The starting design is an 80-residue minibinder that lays its strands against a loop-rich face of a C1q domain-containing protein from Electrophorus.

Target sequence: HWKRNELRNTKAEMKTLQNESIVAFSAALVQSHEQKFGPVSASIPLVYRHVFTNVGNAYDPNTGNFRAPVRGVYQFMMHNLASASAVHPVSTLLMKNGQQVLMSYGFQVGPHFVTSSNGASLQLEAGDVVCVQLWENSTVFDSMNHHNTFSGHLLFTL

Starting binder: MEKLTLKELVAKILKDKDKLKGFKAEVEDEDGTIYTVEDVYVQDLKDDYQVTLILKEGKLLSFNVDKDGKIKNKTEQNIN

Binder Y41 rests on target V40 and I44 and hydrogen-bonds to the G38 backbone. Binder Q43 lies against target F37 and V47, bonding to the latter's backbone. Binder L45 and Q50 also meet target V47, while binder T52 and I54 cover target A42, I44 and P45. Binder D48, N64 and N73 reach target R49, N62 and T63, respectively.

All structures and effects on binding here are computed, not measured. Each mutant is made from, and compared with, the best binder so far, called the reference.

Binder Q77 grazes target P45 and Q133. What does Q77I do to predicted affinity?

Result: It reduces it sharply, and the mutant cannot be placed reliably. So light a contact does not explain the loss.

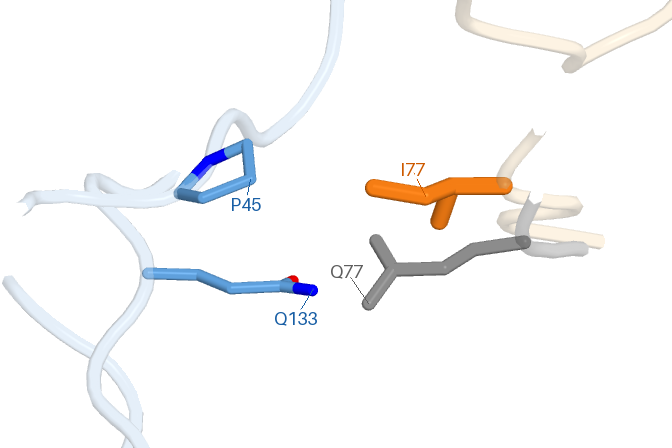
Q77I is shown with the old side chain gray, the new one orange, and target P45 and Q133 blue. The close-ups each come from a single predicted structure, whose polar contacts are dashed; the description keeps to bonds found in a majority of the models.

Binder Q43 holds target F37 and V47, while binder D44 skims target H33 and Q35, and binder N80 target G98 and Q99. How do Q43D, D44G and N80L together affect affinity?

Result: Predicted affinity decreases greatly, and no dependable pose emerges. Shortening Q43 or putting flexible glycine in a strand could be responsible, but no change is isolated.

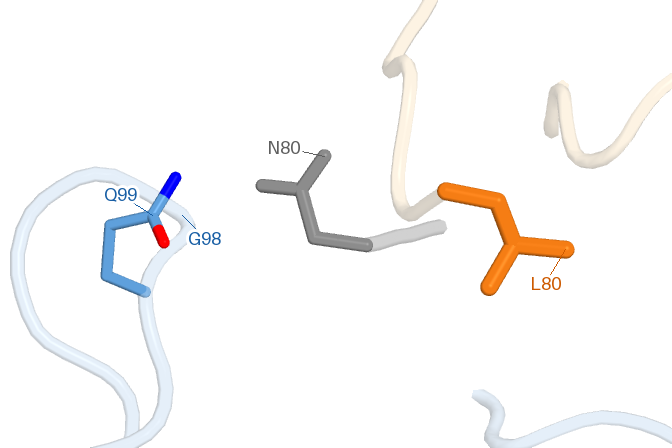
N80L is overlaid on the reference pose beside target G98 and Q99.

Binder I54 sits on target A42 and I44, and binder N73 on target T63. If I54W and N73S were the only differences from the reference, would binding remain the same?

Result: No, it is predicted to drop steeply, leaving the placement uncertain. Tryptophan may be too bulky here, though N73S could also contribute.

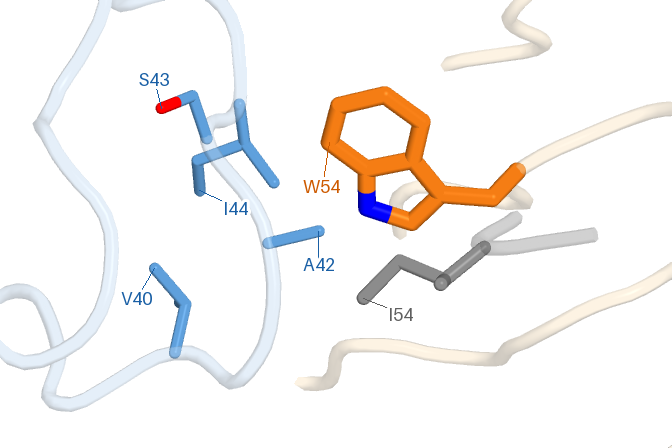
I54W is shown with target V40, A42, S43 and I44.

Binder D47, in a loop, brushes target Q31 and R49, and binder S62, on a strand, brushes target P45. Does binding rise after D47S and S62D?

Result: No, predicted binding falls far, with no trustworthy pose. Moving negative charge from beside an arginine to beside a nonpolar proline may be unfavorable.

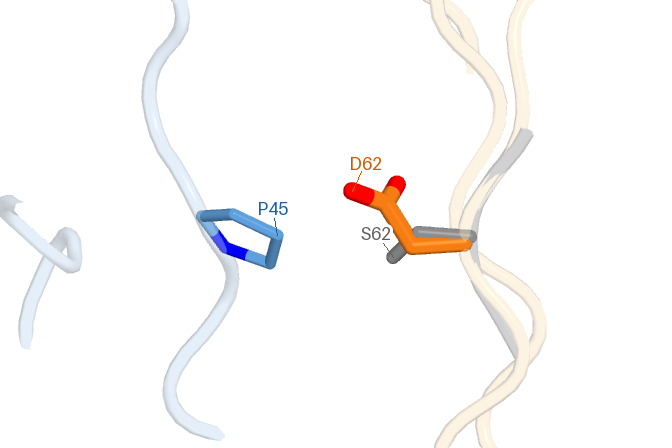
S62D is overlaid on the reference pose near target P45.

Binder Q43 contacts target F37 and V47, and binder L45 target V47 and R49. Does binding survive Q43R and L45M intact?

Result: No, modelled binding weakens greatly and the pose is unresolved. A long, charged arginine may suit this largely nonpolar patch poorly, but methionine's share is unknown.

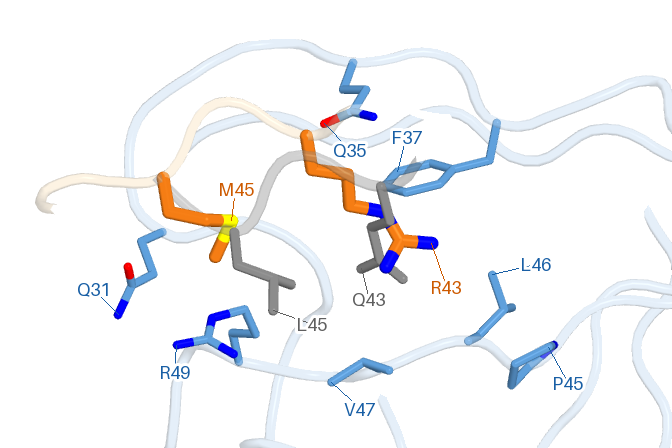
Q43R and L45M appear among target residues including F37, V47 and R49.

Binder D44, on the third strand, only just reaches target H33 and Q35. What does D44Y do to affinity?

Result: It greatly reduces predicted affinity, and no reliable arrangement is found. The ring may lack room, though the sparse original contacts leave the cause open.

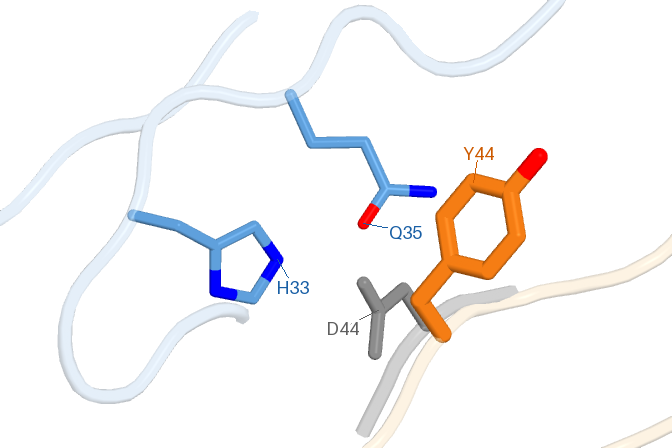
D44Y is shown beside target H33 and Q35.

Binder E38, on the same strand, has no lasting target contact. What is the effect of E38K?

Result: Predicted affinity increases, and this mutant replaces the starting design as the reference. K38 makes no lasting contact either, so contacts do not explain why reversing the charge helps.

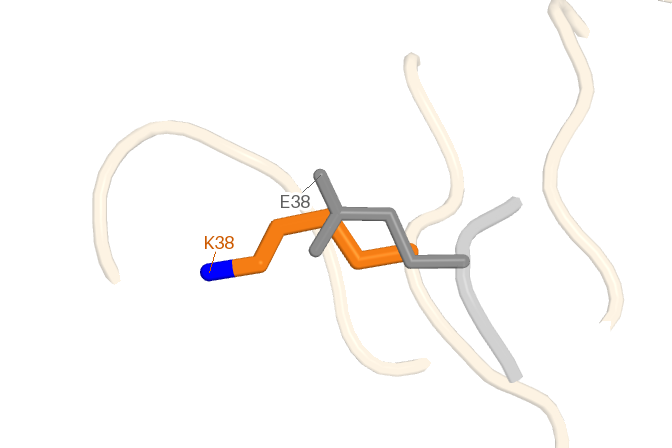
E38K is shown with no target residue close enough to draw.

In this reference, binder loop residue I79 leans on target A42. With I79N as the only difference, would binding remain the same?

Result: No, it is predicted to increase, and the change is kept. N79 hydrogen-bonds to target Q133, suggesting that an amide with a polar partner anchors the binder's tail better.

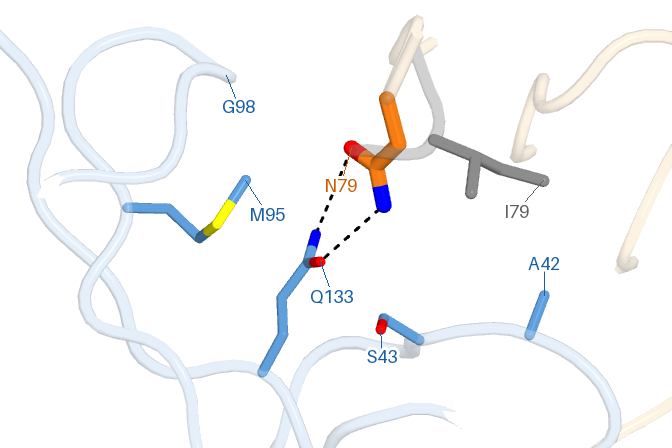
I79N is shown with target A42, S43, M95, G98 and Q133.

Binder D39, on the third strand, hydrogen-bonds to target S41. Does binding rise after D39Y?

Result: No, computed binding falls sharply. Y39 trades the bond for packing against target V40, and binder L60 loses contact with target I44. The large ring may unsettle the local fit.

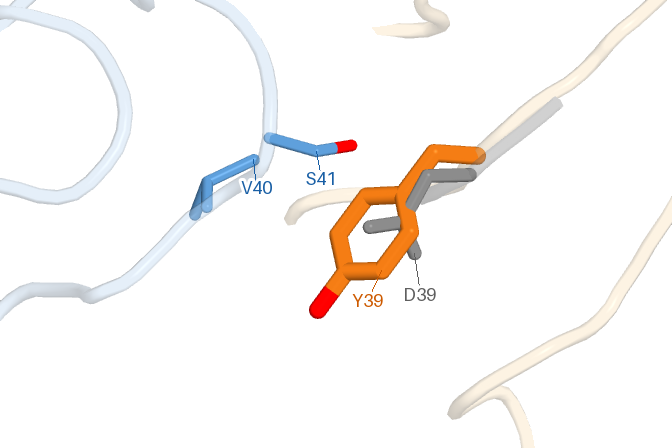
D39Y is shown beside target V40 and S41.

Binder D39 bonds to target S41, while binder loop residue K46 grazes target Q31 and S32. Does binding survive D39I and K46W intact?

Result: Yes, predicted binding is about level, and the reference stays. I39 meets target V40 and W46 target H33. Binder T52 and L60 lose target I44, but L60 gains target P45, and binder N80 forms a backbone hydrogen bond with target G98. Isoleucine may fit better than tyrosine, or the gains may offset the losses.

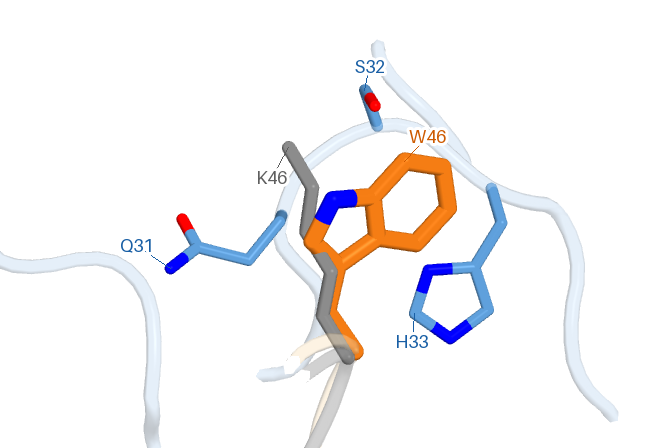
K46W is shown with target Q31, S32 and H33.

Binder G58, in a loop, makes no regular target contact, and binder Q77 now hydrogen-bonds to target Q133. What do G58K and Q77I do to affinity?

Result: They raise predicted affinity, and both are carried forward. K58 finds no steady partner, I77 lightly touches target P45 and Q133, and binder N80 gains the backbone bond to target G98. Since Q77I alone harms the starting design, its effect seems to depend on K58 or the changes already kept.

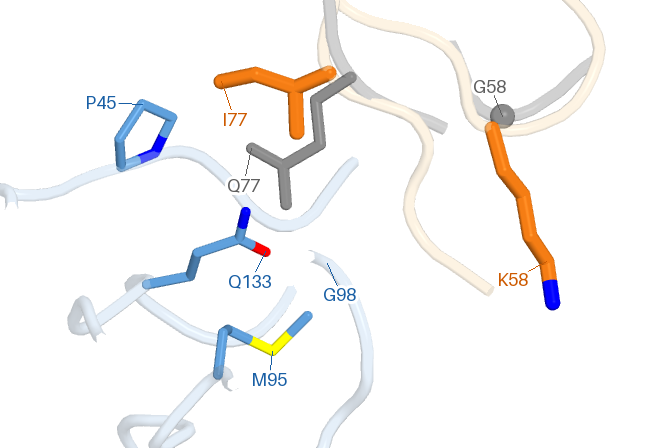
Q77I and G58K are shown with target P45, M95, G98 and Q133.

In the binder's loops, L20 has no stable target contact and K46 skims target Q31 and S32. Binder Q50, on a strand, presses on target V47. How do L20M, K46G and Q50A affect affinity?

Result: Computed affinity increases, and all three join the reference. M20 and G46 make no persistent contact, and A50 scarcely reaches target V47. Smaller side chains may let the binder settle better, but the contacts single out no cause.

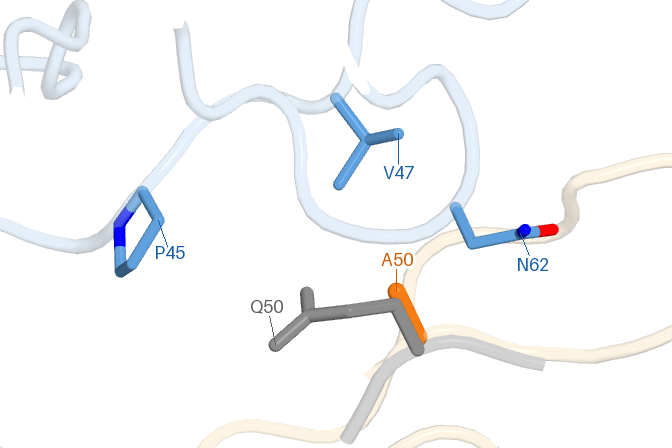
Q50A is shown with target P45, V47 and N62.

Binder D44 brushes target H33 and Q35, and binder I54 rests on target A42 and I44. If D44H and I54H were the only differences, would binding remain the same?

Result: No, it is expected to decrease. H44 keeps the faint contacts, while H54 retains target A42 and bonds to S41 but loses I44. A polar ring may be a poor substitute for isoleucine's nonpolar packing, though D44H may share the blame.

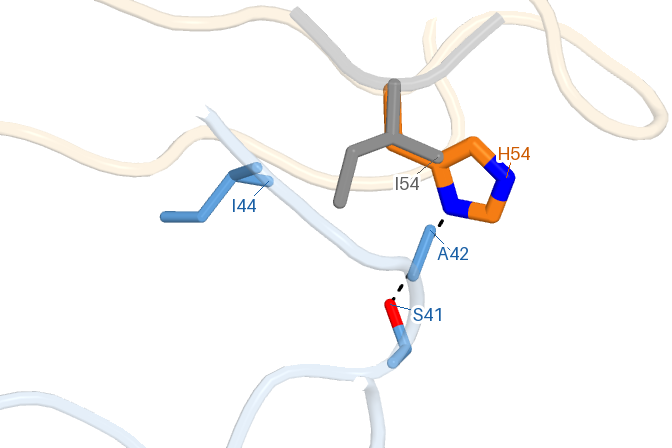
I54H is shown with target S41, A42 and I44.

Binder K7, in the first helix, has no consistent contact with the target. Does binding rise after K7Q?

Result: No, predicted binding stays about flat, and the change is dropped. Q7 also lacks a partner, as suits a position outside the interface.

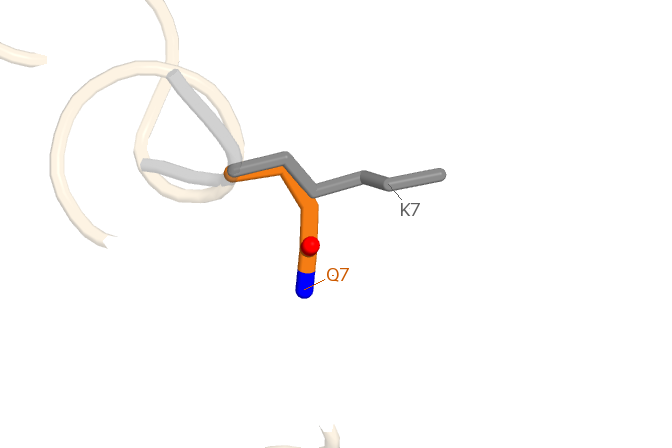
K7Q is shown with no target residue nearby.

Binder loop residue L45 nestles against target V47 and R49, its backbone hydrogen-bonding to R49. Does binding survive L45W intact?

Result: No, modelled binding weakens. W45 touches target V47, R49 and N62, but the backbone bond disappears, along with binder D48's salt bridge and binder N64's packing against target N62. The bulky ring probably disturbs its neighbors' fit.

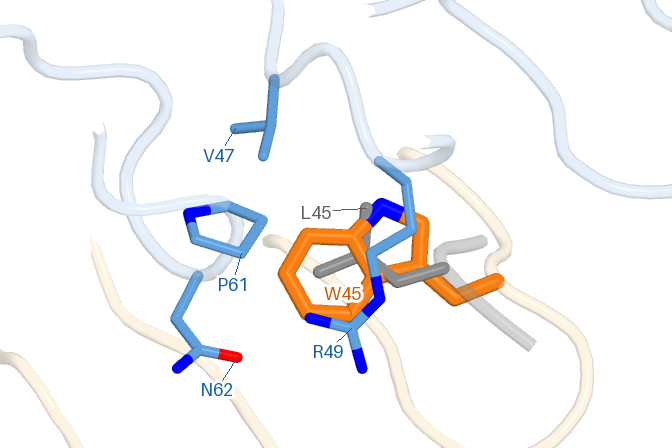
L45W is shown with target V47, R49, P61 and N62.

Binder D48, in the same loop, forms a salt bridge with target R49. What does D48S do to affinity?

Result: It leaves predicted affinity about the same, and the reference keeps D48. S48 hardly reaches target R49, so the salt bridge appears dispensable, perhaps because water competes for both charges.

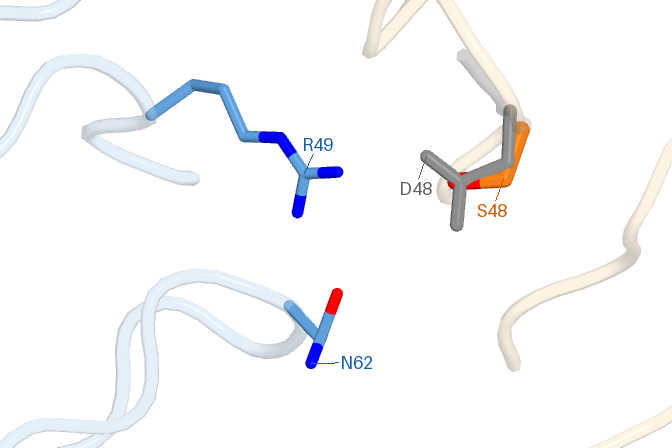
D48S is shown beside target R49 and N62.

Binder L45 engages target V47 and R49, and binder N73 target T63. Binder N79 lies on target M95 and bonds to Q133. What is the effect of L45F, N73I and N79H?

Result: Predicted affinity decreases greatly. F45 and I73 keep their packing partners, but the backbone bond to target R49 goes. H79 still bonds to target Q133, now packing against it and S43 instead of M95. Binder K58 gains a salt bridge with target E136, while binder N80 loses its bond to target G98. The lost backbone bonds may outweigh the gains, though no single change can be blamed.

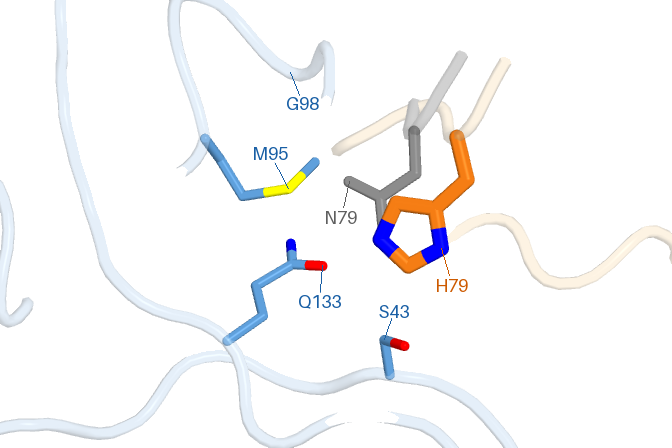
N79H is shown with target S43, M95, G98 and Q133.

Binder N64, on the fifth strand, lies against target N62 and hydrogen-bonds to its backbone. With N64K as the only difference, would binding remain the same?

Result: No, it is predicted to fall steeply. K64 still touches and bonds to target N62 but brings positive charge near target R49, which loses its bond to the binder's L45 backbone. Repulsion is the likely cause.

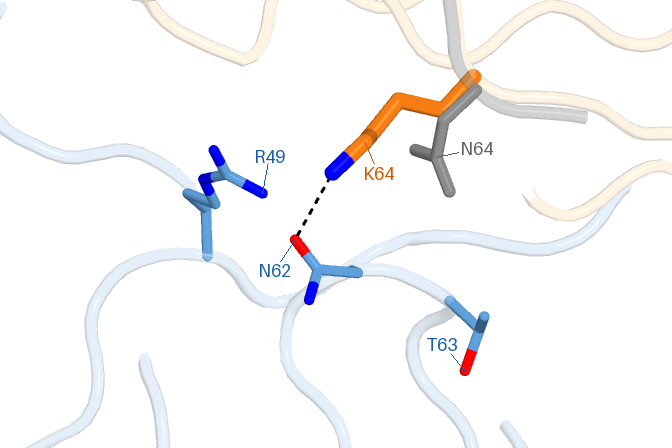
N64K is shown with target R49, N62 and T63.

The best design overall carries L20M, E38K, K46G, Q50A, G58K, Q77I and I79N. Its predicted binding is far better than the starting design's, and its interface is modelled with confidence.

Final binder: MEKLTLKELVAKILKDKDKMKGFKAEVEDEDGTIYTVKDVYVQDLGDDYAVTLILKEKKLLSFNVDKDGKIKNKTEINNN

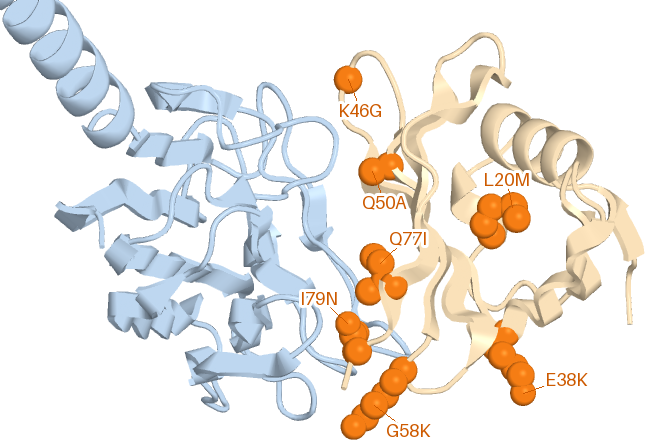
The final complex shows the target in pale blue and the binder in pale orange, with side chains that differ from the start as orange spheres.

For this target, the predictions favor a binder that covers the nonpolar patch from target F37 to V47 with aromatic Y41, the amide of Q43, and moderately sized L45, T52, I54 and L60. Some of these, including Y41, are supported only by their modelled contacts. Short polar side chains suit the rim, with binder D39 bonding to target S41, binder N64 to target N62, and binder N79 to target Q133. Bonds from the binder's backbone to target R49 and G98 appear worth preserving, whereas binder D48's salt bridge seems optional.

The predictions disfavor positive charge at binder position 64, tyrosine at 39 or 44, and tryptophan at 45. On evidence from combined changes only, they also caution against charge at 43 and rings at 54, and favor small residues at 46 and 50.